Engineer: The target is a bacterial acyl-CoA dehydrogenase, possibly just one domain of it, and the binder is a 63-residue minibinder.
Target sequence: MTTFNYSRPGIAPQALGIAAGALEAAVKYAKERVQFGKTLSSFQGMRWMLAEMALSVEAARGLVYRVACLIDDDPNSTDIPKFASMAKWIASDTAMKVTTDAVQIFGGYGYIREYPVERMMRDAKITQIYKGTNQVQRIIVANQLLK
Starting binder: DDSLKLLEEKYYRDEDGNIIKMKVLIRFKGKKRFLTEYFDAETGKILKITIKREDGKERILNF

Here is the predicted structure of the unmutated complex.
């Protein structure tokens, strides 16, 4: 086993974990909760909401794990700042959206307290602020794209 | 191609529902990477990501 230590801000993977975890919990809940004689997952509005949450998580995951792989390939790559900013930006926005939707799902059907989705929503907001706001990420990405 | 594909994903939670670990299998540039993400259960902060290659070599990203 060969081990290398690399220190880097972890806001993007933290935000992705919040979003993916909230989605996973919401999906499990929707498959188990019955209302009007059917599981929540059988209703069209619920299916579309969960699908949109899943889409957002997968888009964010792609960028977050791409950055991890870029670092693994070459930690000195000049592409890392641009993609790291994109990953932080999309992951933090996704975390906020997905946890907000999860709060709606759990709270609207009376199961909010089994999962700490309200705390997860507050934590998601902090990832939008930490290590430069998403306004700062826009500047970094634009500068790299247009240089 | 240079696409990134998610192959497998698994979440590990404590009894309070907090995510403490994620295991992720991805394919990037044709090669598999095994990622493990470790989280502080109380704060949700990422502590480290380990990346293991098919040949057993491992990189650790500490935060």
């Amino acid at each position: 086993m060969t081990t290398f230590n690399y220190s880097r801000p972890g806001i993007a993977p933290q935000a992705l974990g919040i979003a993916a975890g909230a989605l996973e919990a919401a999906v499990k809940y929707a498959k188990e909760r019955v209302q009007f004689g059917k599981t929540l997952s059988s209703f069209q509005g619920m299916r579309w909401m969960l699908a949109e949450m899943a889409l957002s998580v997968e888009a964010a995951r792609g960028l977050v794990y791409r950055v991890a792989c870029l670092i693994d390939d070459d930690p000195n790559s000049t592409d890392i700042p641009k993609f790291a900013s994109m990953a932080k930006w999309i992951a933090s926005d996704t975390a906020m959206k997905v946890t907000t939707d999860a709060v709606q799902i759990f709270g609207g059907y009376g199961y909010i307290r089994e999962y700490p989705v309200e705390r997860m929503m507050r934590d998601a907001k902090i990832t939008q602020i930490y290590k430069g706001t998403n306004q700062v990420q826009r500047i970094i990405v634009a500068n790299q794209l247009l240089k | 191609d240079d696409s990134l594909k998610l192959l497998e994903e698994k979440y590990y939670r404590d009894e309070d529902g907090n995510i403490i670990k994620m295991k992720v299998l991805i394919r990037f540039k044709g090669k598999k990477r095994f990622l493990t993400e470790y989280f502080d259960a109380e704060t949700g902060k990422i502590l480290k990501i380990t990346i293991k290659r098919e040949d057993g070599k491992e990189r650790i990203l500490n935060f």
How does the starting design sit on the target?

Analyst: The model doesn't settle on a placement for it, so no contact can be assigned to any binder residue yet. Nothing here was measured in a lab: the structures are computed, and each effect is called from a structure prediction model's score for the interface.

Engineer: The first design combines L4M and L61R, both in loops, with I51K on strand 4. What happens?

Analyst: None of the three old residues has a dependable contact to lose. The design ranks lower than the start, so all three mutations are dropped. The binder still has no settled placement. Two of the changes put a positive charge where a greasy side chain was, which may be costly, but the mutations aren't separated.

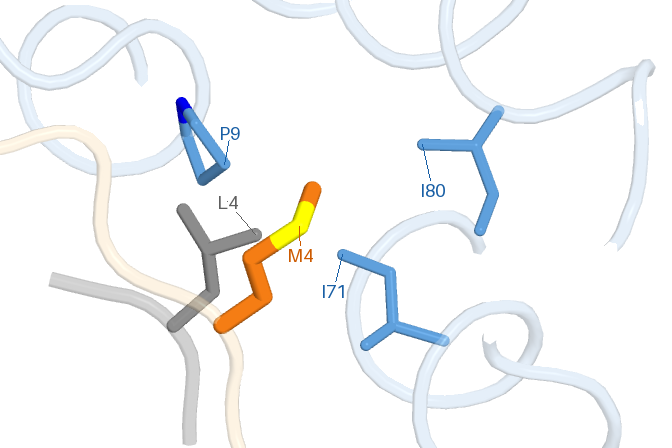
Close-up of L4M, the old binder laid onto the new pose, with the old side chain in gray, the new one in orange and the target's P9, I71 and I80 in blue. The close-ups each come from a single predicted structure, whose polar contacts are dashed; the description keeps to bonds found in a majority of the models.

Engineer: Next, from the start again, come D2E and I19L in loops and L35M on strand 3. These are gentle swaps: acid for acid, greasy for greasy.

Analyst: Again the old residues have no reliable contacts. The trio is predicted to be neutral, and the starting design is kept. The new side chains have no settled contacts either. Keeping the chemistry at each position may explain why so little changes.

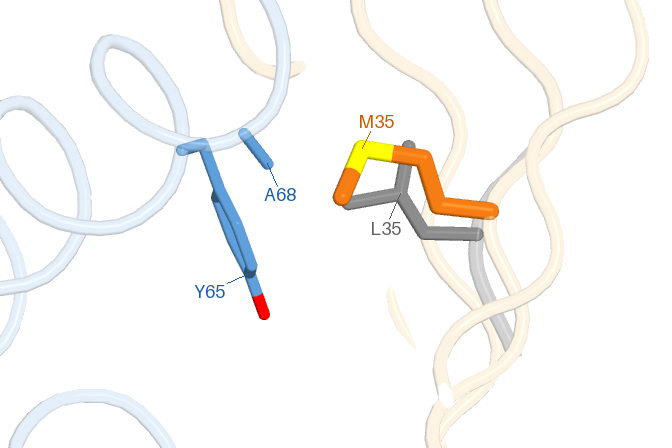
Close-up of L35M with the target's Y65 and A68.

Engineer: E37K reverses a charge on strand 3. Does that matter?

Analyst: E37 has no assignable partner at this stage. The calculation sees about the same predicted affinity, so E37 stays. K37 has no assignable partner either, and without a settled placement the contacts can't explain the result.

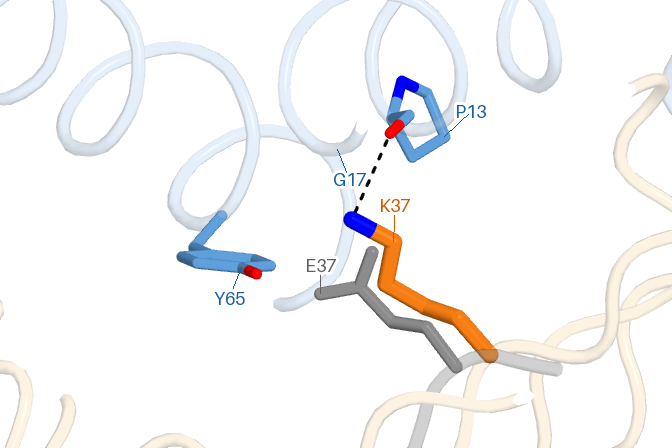
Close-up of E37K with the target's P13, G17 and Y65.

Engineer: G44Y puts a large aromatic ring in a loop where there was no side chain at all.

Analyst: G44 has no defined contact beforehand. Predicted affinity rises by a large margin, and G44Y becomes the best design so far. The binder now has a confident placement, with Y44 resting against the target's G21 and M120. The ring probably supplies greasy surface that glycine can't.

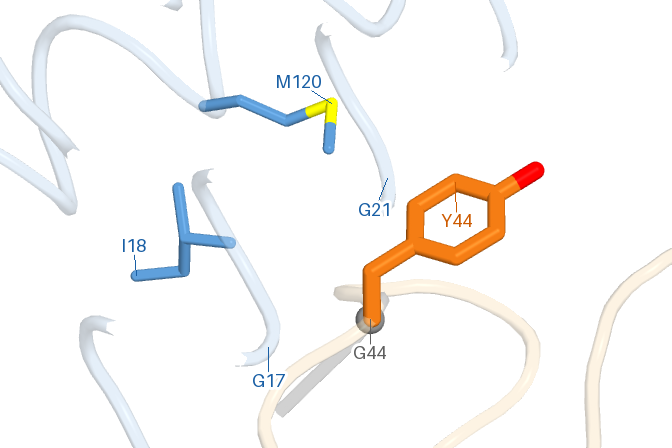
Close-up of G44Y, the old binder laid onto the new pose, with the target's G17, I18, G21 and M120.

Engineer: With Y44 in place, L35F tries a ring on strand 3. What does L35 do now?

Analyst: L35 lies against the target's Y65. The mutation is predicted to be strongly deleterious, and L35 is kept. Yet F35 touches more of the target: Y65, A68 and C69. The binder's I26 loses its contact with C69, but that alone hardly accounts for so large a drop. The contacts leave this one unexplained.

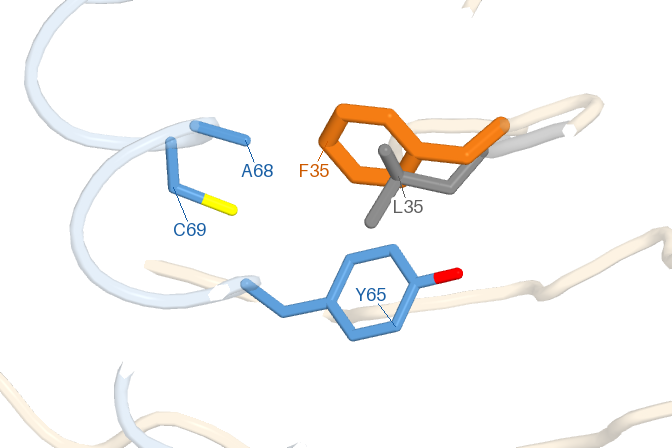
Close-up of L35F with the target's Y65, A68 and C69.

Engineer: Now three together: F28V on strand 2, and Y44Q and I46L in the loop.

Analyst: F28 covers the target's C69, L70 and D73; Y44 sits on G21 and M120; I46 nestles against P13, L16 and G17. The combination ranks far lower, so none is carried forward. The settled placement is gone, and all three sets of contacts go with it. Two aromatic rings are lost at once, a plausible cause, though the blame can't be divided.

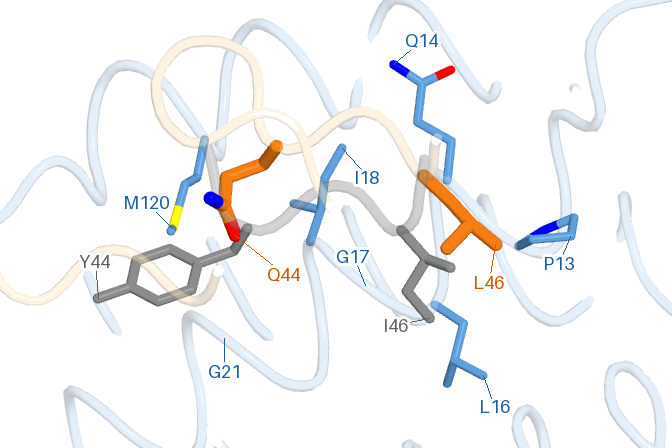
Close-up of I46L and Y44Q with the target's P13, Q14, L16, G17, I18, G21 and M120.

Engineer: Another trio: F28G, R33N on strand 3, and K45H in the loop.

Analyst: R33 pairs its positive charge with the target's D72 and D73, K45 lies along Q14, I18 and D123, and F28 is as before. This set is heavily disfavored by the calculation and is discarded. No dependable placement remains. Removing both a ring and a charge that answers two acids could well hurt, but no single mutation is isolated.

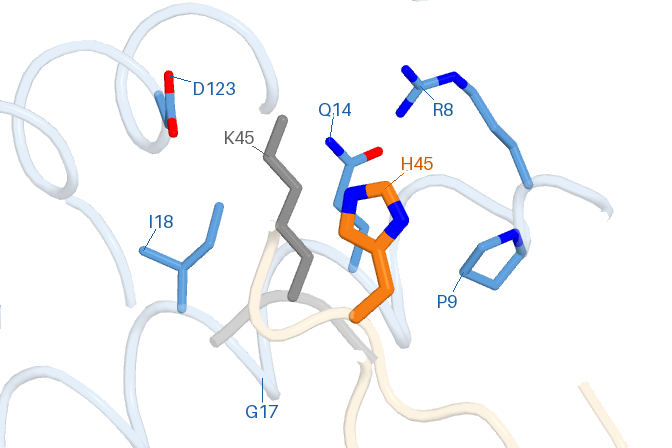
Close-up of K45H with the target's R8, P9, Q14, G17, I18 and D123.

Engineer: What about L35H with I46V and I60M?

Analyst: L35 contacts the target's Y65, I46 contacts P13, L16 and G17, and I60, in a loop, only grazes N5. Together the mutations are expected to reduce affinity greatly, so the best design so far stands. The placement is lost once more. Histidine is more polar than leucine and valine is smaller than isoleucine; either might contribute.

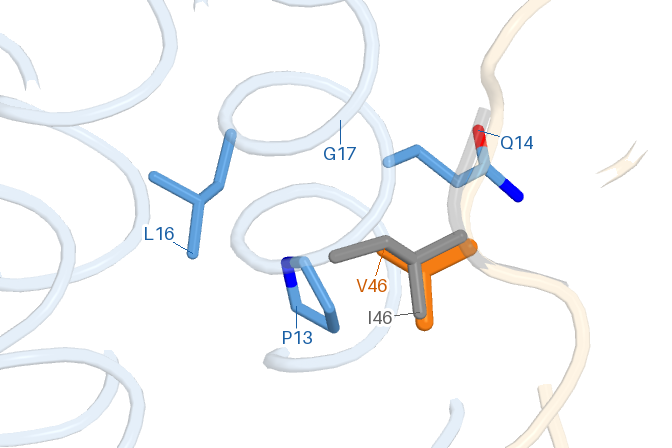
Close-up of I46V with the target's P13, Q14, L16 and G17.

Engineer: I19R, T43K and Y44K add three positive charges in loops.

Analyst: I19 leans on the target's E24, T43 makes slight contact with I18 and M120, and Y44 holds G21 and M120. Predicted affinity falls sharply, and all three are rejected. Here the binder does keep a placement. R19 comes close to the target's R61, a like charge; K43 finds no lasting partner; K44 keeps M120 but not G21. The binder's K45 also loses Q14 and I18, while its M22 and I49 gain Y65. Charge repulsion at R61 is one likely contributor among several.

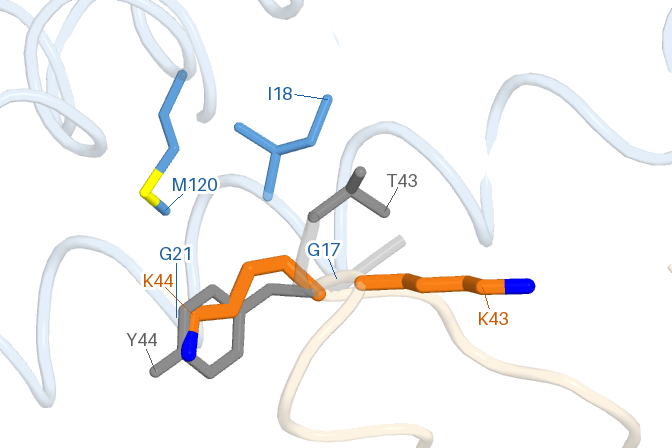
Close-up of Y44K and T43K with the target's G17, I18, G21 and M120.

Engineer: K29D reverses a charge in a loop. Is K29 doing anything?

Analyst: It forms a salt bridge with the target's D73. Even so, the mutation is predicted to be neutral, and K29 is retained. D29 now sits near D73, acid beside acid, but the binder's K31 takes up a salt bridge with D73, which may offset the loss. Elsewhere, E58 and I60 gain contacts with T2 and T3, while I26 loses C69 and F28 loses L70.

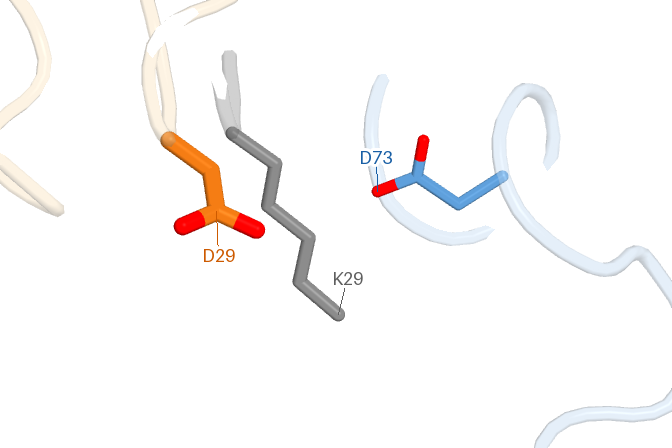
Close-up of K29D with the target's D73.

Engineer: Then R13D on strand 1, E37Y on strand 3 and I51V on strand 4.

Analyst: R13 has a salt bridge with the target's E24. E37 has one with R61, plus a hydrogen bond to Y65, and I51 rests on D72. The set ranks far lower and is set aside. The placement disappears. Two residues that answer opposite charges on the target are gone, a reasonable suspicion but not an isolated cause.

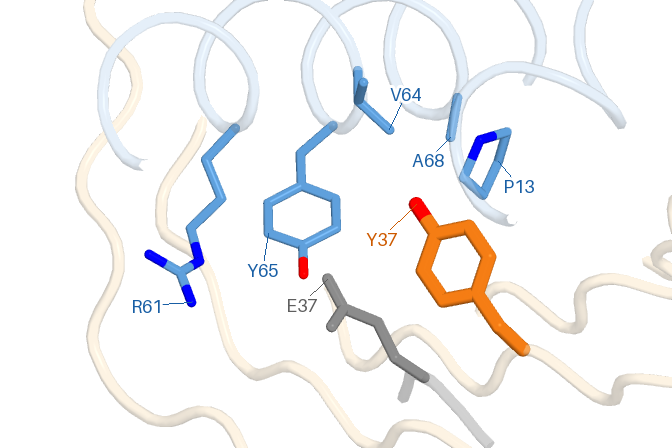
Close-up of E37Y with the target's P13, R61, V64, Y65 and A68.

Engineer: I46L alone, then. Leucine has the same size and greasiness as isoleucine.

Analyst: I46 still fits against the target's P13, L16 and G17. On its own, the swap is predicted to be severely deleterious, so I46 remains. L46 comes with no settled placement. Since size and polarity barely change, the branching of the side chain is the likely issue.

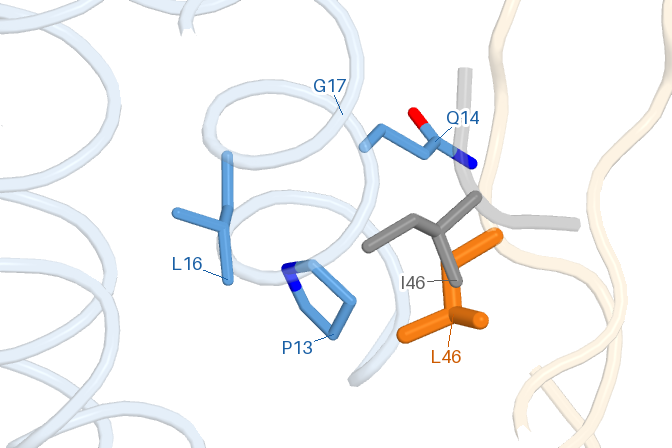
Close-up of I46L with the target's P13, Q14, L16 and G17.

Engineer: F39K on strand 3 trades a ring for a charged chain.

Analyst: F39 lies against the target's G17. The mutation is predicted to be beneficial, and F39K joins G44Y in the best design so far. K39 still touches G17 and adds a hydrogen bond to its backbone. The binder's I60 and N62 gain contacts with T3, F4 and Y6, while I26 loses C69. Perhaps a bulky ring simply isn't needed here; whether the lysine's own bond matters remains open.

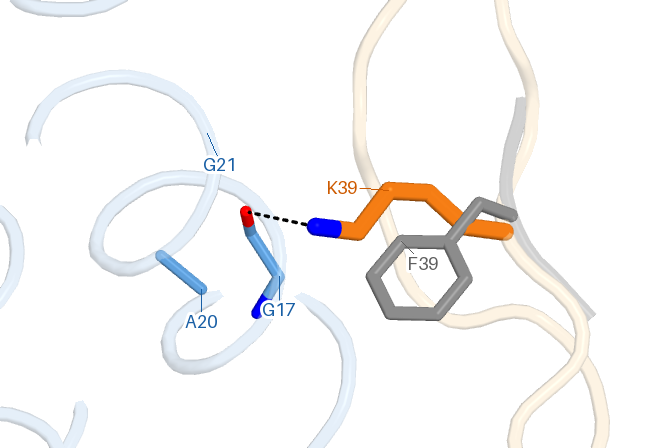
Close-up of F39K with the target's G17, A20 and G21.

Engineer: K39A can test that, since it removes the long chain.

Analyst: It takes away both the hydrogen bond and the packing on the target's G17. The calculation ranks it about level, so K39 is kept. A39 has no lasting target contact. That suggests the lysine's bond contributes little, and that losing the phenylalanine may have been what counted.

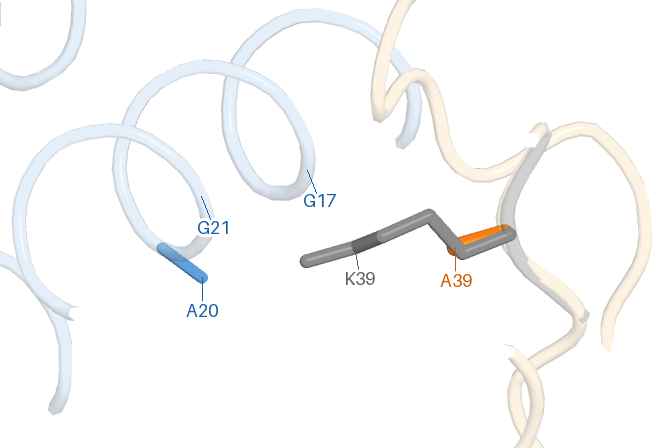
Close-up of K39A with the target's G17, A20 and G21.

Engineer: Back to strand 3 with L35V, a smaller greasy side chain.

Analyst: L35 touches the target's Y65. Predicted affinity hardly moves, and L35 stays. V35 keeps the Y65 contact, and the binder's I49 picks up P13. Staying greasy is probably enough to hold this spot.

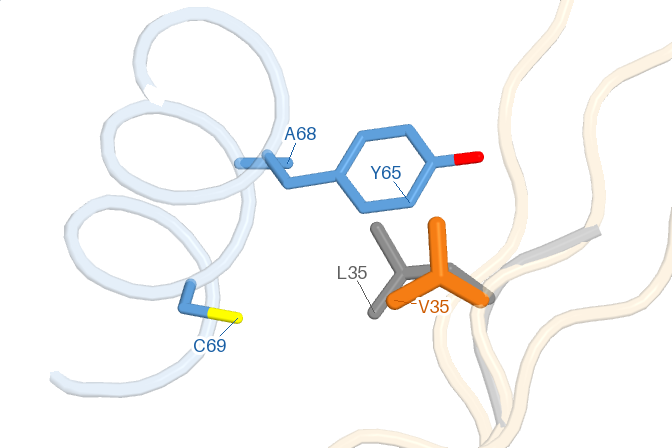
Close-up of L35V with the target's Y65, A68 and C69.

Engineer: I46L again, now with K39 present. Does the new background change the answer?

Analyst: I46 has the same neighbors: the target's P13, L16 and G17. The swap is again strongly disfavored, and I46 stays. This time the binder remains placed, but L46 only skims P13 and G17 and misses L16. K39 loses G17 and K45 loses Q14, though I19 and I26 gain E24 and C69. The poorer fit of leucine's shape is the likely reason.

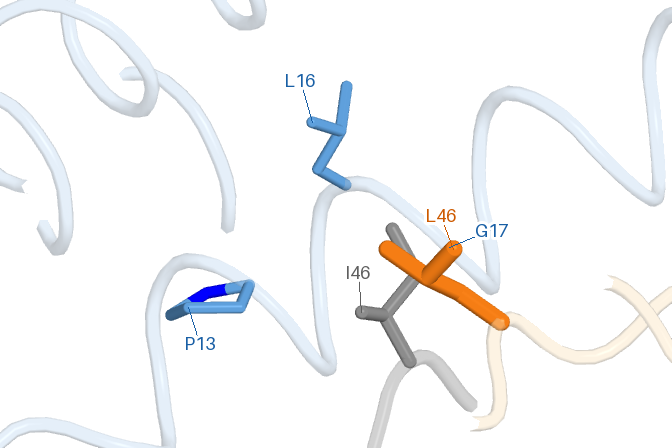
Close-up of I46L with the target's P13, L16 and G17.

Engineer: L47F, on strand 4, enlarges a greasy residue.

Analyst: L47 lies on the target's Q14. The mutation is predicted to be neutral and isn't carried forward. F47 has no steady target contact, and the binder's E37 no longer packs on Y65. Evidently the L47 contact isn't critical in the model.

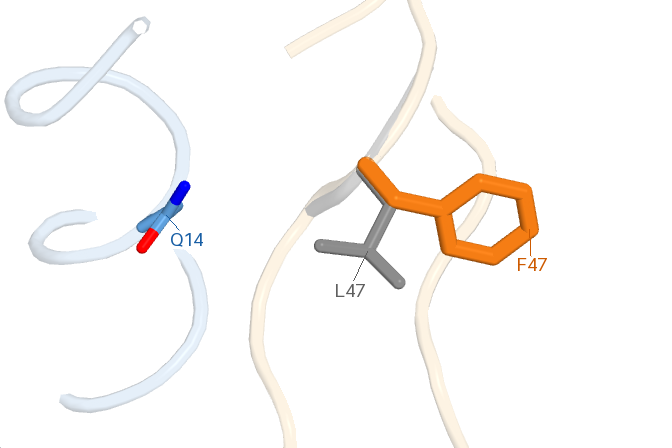
Close-up of L47F with the target's Q14.

Engineer: F34Y, L35F and I60L come as a set. The first two are on strand 3, the third in a loop.

Analyst: F34 has no steady target contact. L35 touches the target's Y65; I60 touches T3 and shares backbone hydrogen bonds with F4 and Y6. The set is expected to enhance affinity, and all three mutations are carried forward. The binder shifts on the target. Y34 still has no lasting contact, F35 reaches Y65, A68 and C69, and L60 moves to S7, R8 and P9. K39 gains a salt bridge with E24, while R13 and I19 lose E24. L35F fared badly alone in an earlier background, so the shift or its companions may matter, but the credit can't be divided.

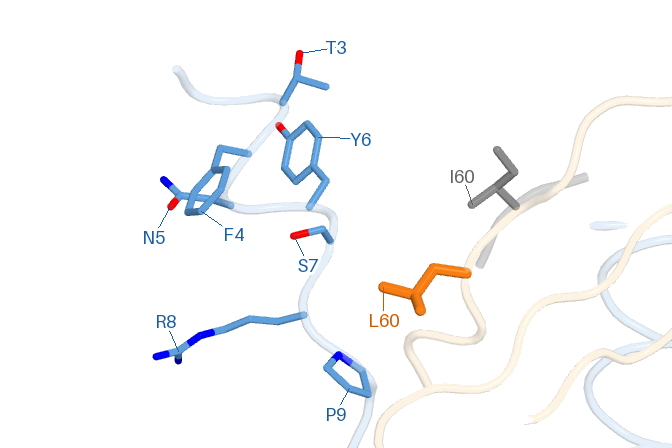
Close-up of I60L with the target's T3, F4, N5, Y6, S7, R8 and P9.

Engineer: Which design stands at the end?

Analyst: That last one, carrying F34Y, L35F, F39K, G44Y and I60L. It ranks far higher than the start, with a confident predicted interface.
Final binder: DDSLKLLEEKYYRDEDGNIIKMKVLIRFKGKKRYFTEYKDAETYKILKITIKREDGKERLLNF

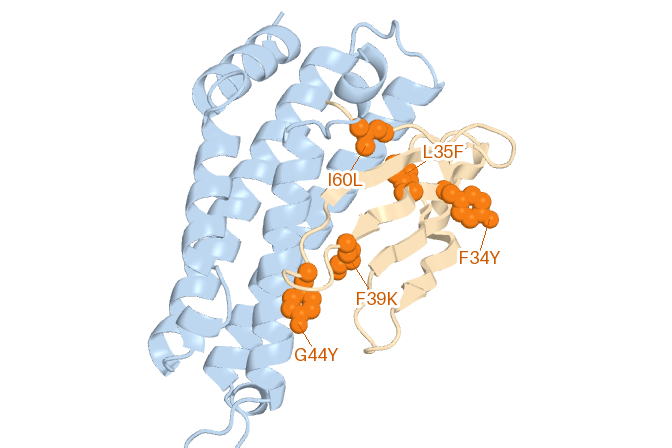
The whole final complex, target in pale blue and binder in pale orange, with the side chains that differ from the start as orange spheres.

Engineer: What does this target want from a binder?

Analyst: The predictions favor an aromatic ring at position 44, where Y44 meets the target's G21, E24, A25 and K28 in the final design. Glycine does far worse; glutamine and lysine appear only in losing combinations. Position 46 favors isoleucine beside G17 and A20: leucine fails twice alone, and valine fails in company.

Position 35 wants a greasy side chain against Y65. Leucine and valine rank alike, while phenylalanine's value depends on its surroundings. F28, over C69 and L70, looks worth keeping, though its replacements were never tried alone.

The target's D72 and D73 favor positive charge, supplied by K29, K31, R33, R53 and R59. The load seems shared, since K29D costs little. E37 answers R61 and bonds to Y65, but its importance is unproven. Position 39 does better with lysine or alanine than with phenylalanine.

The predictions advise against reshaping I46 or giving up the ring at 44. More tentatively, they caution against adding positive charge near R61 or stripping several contacts at once.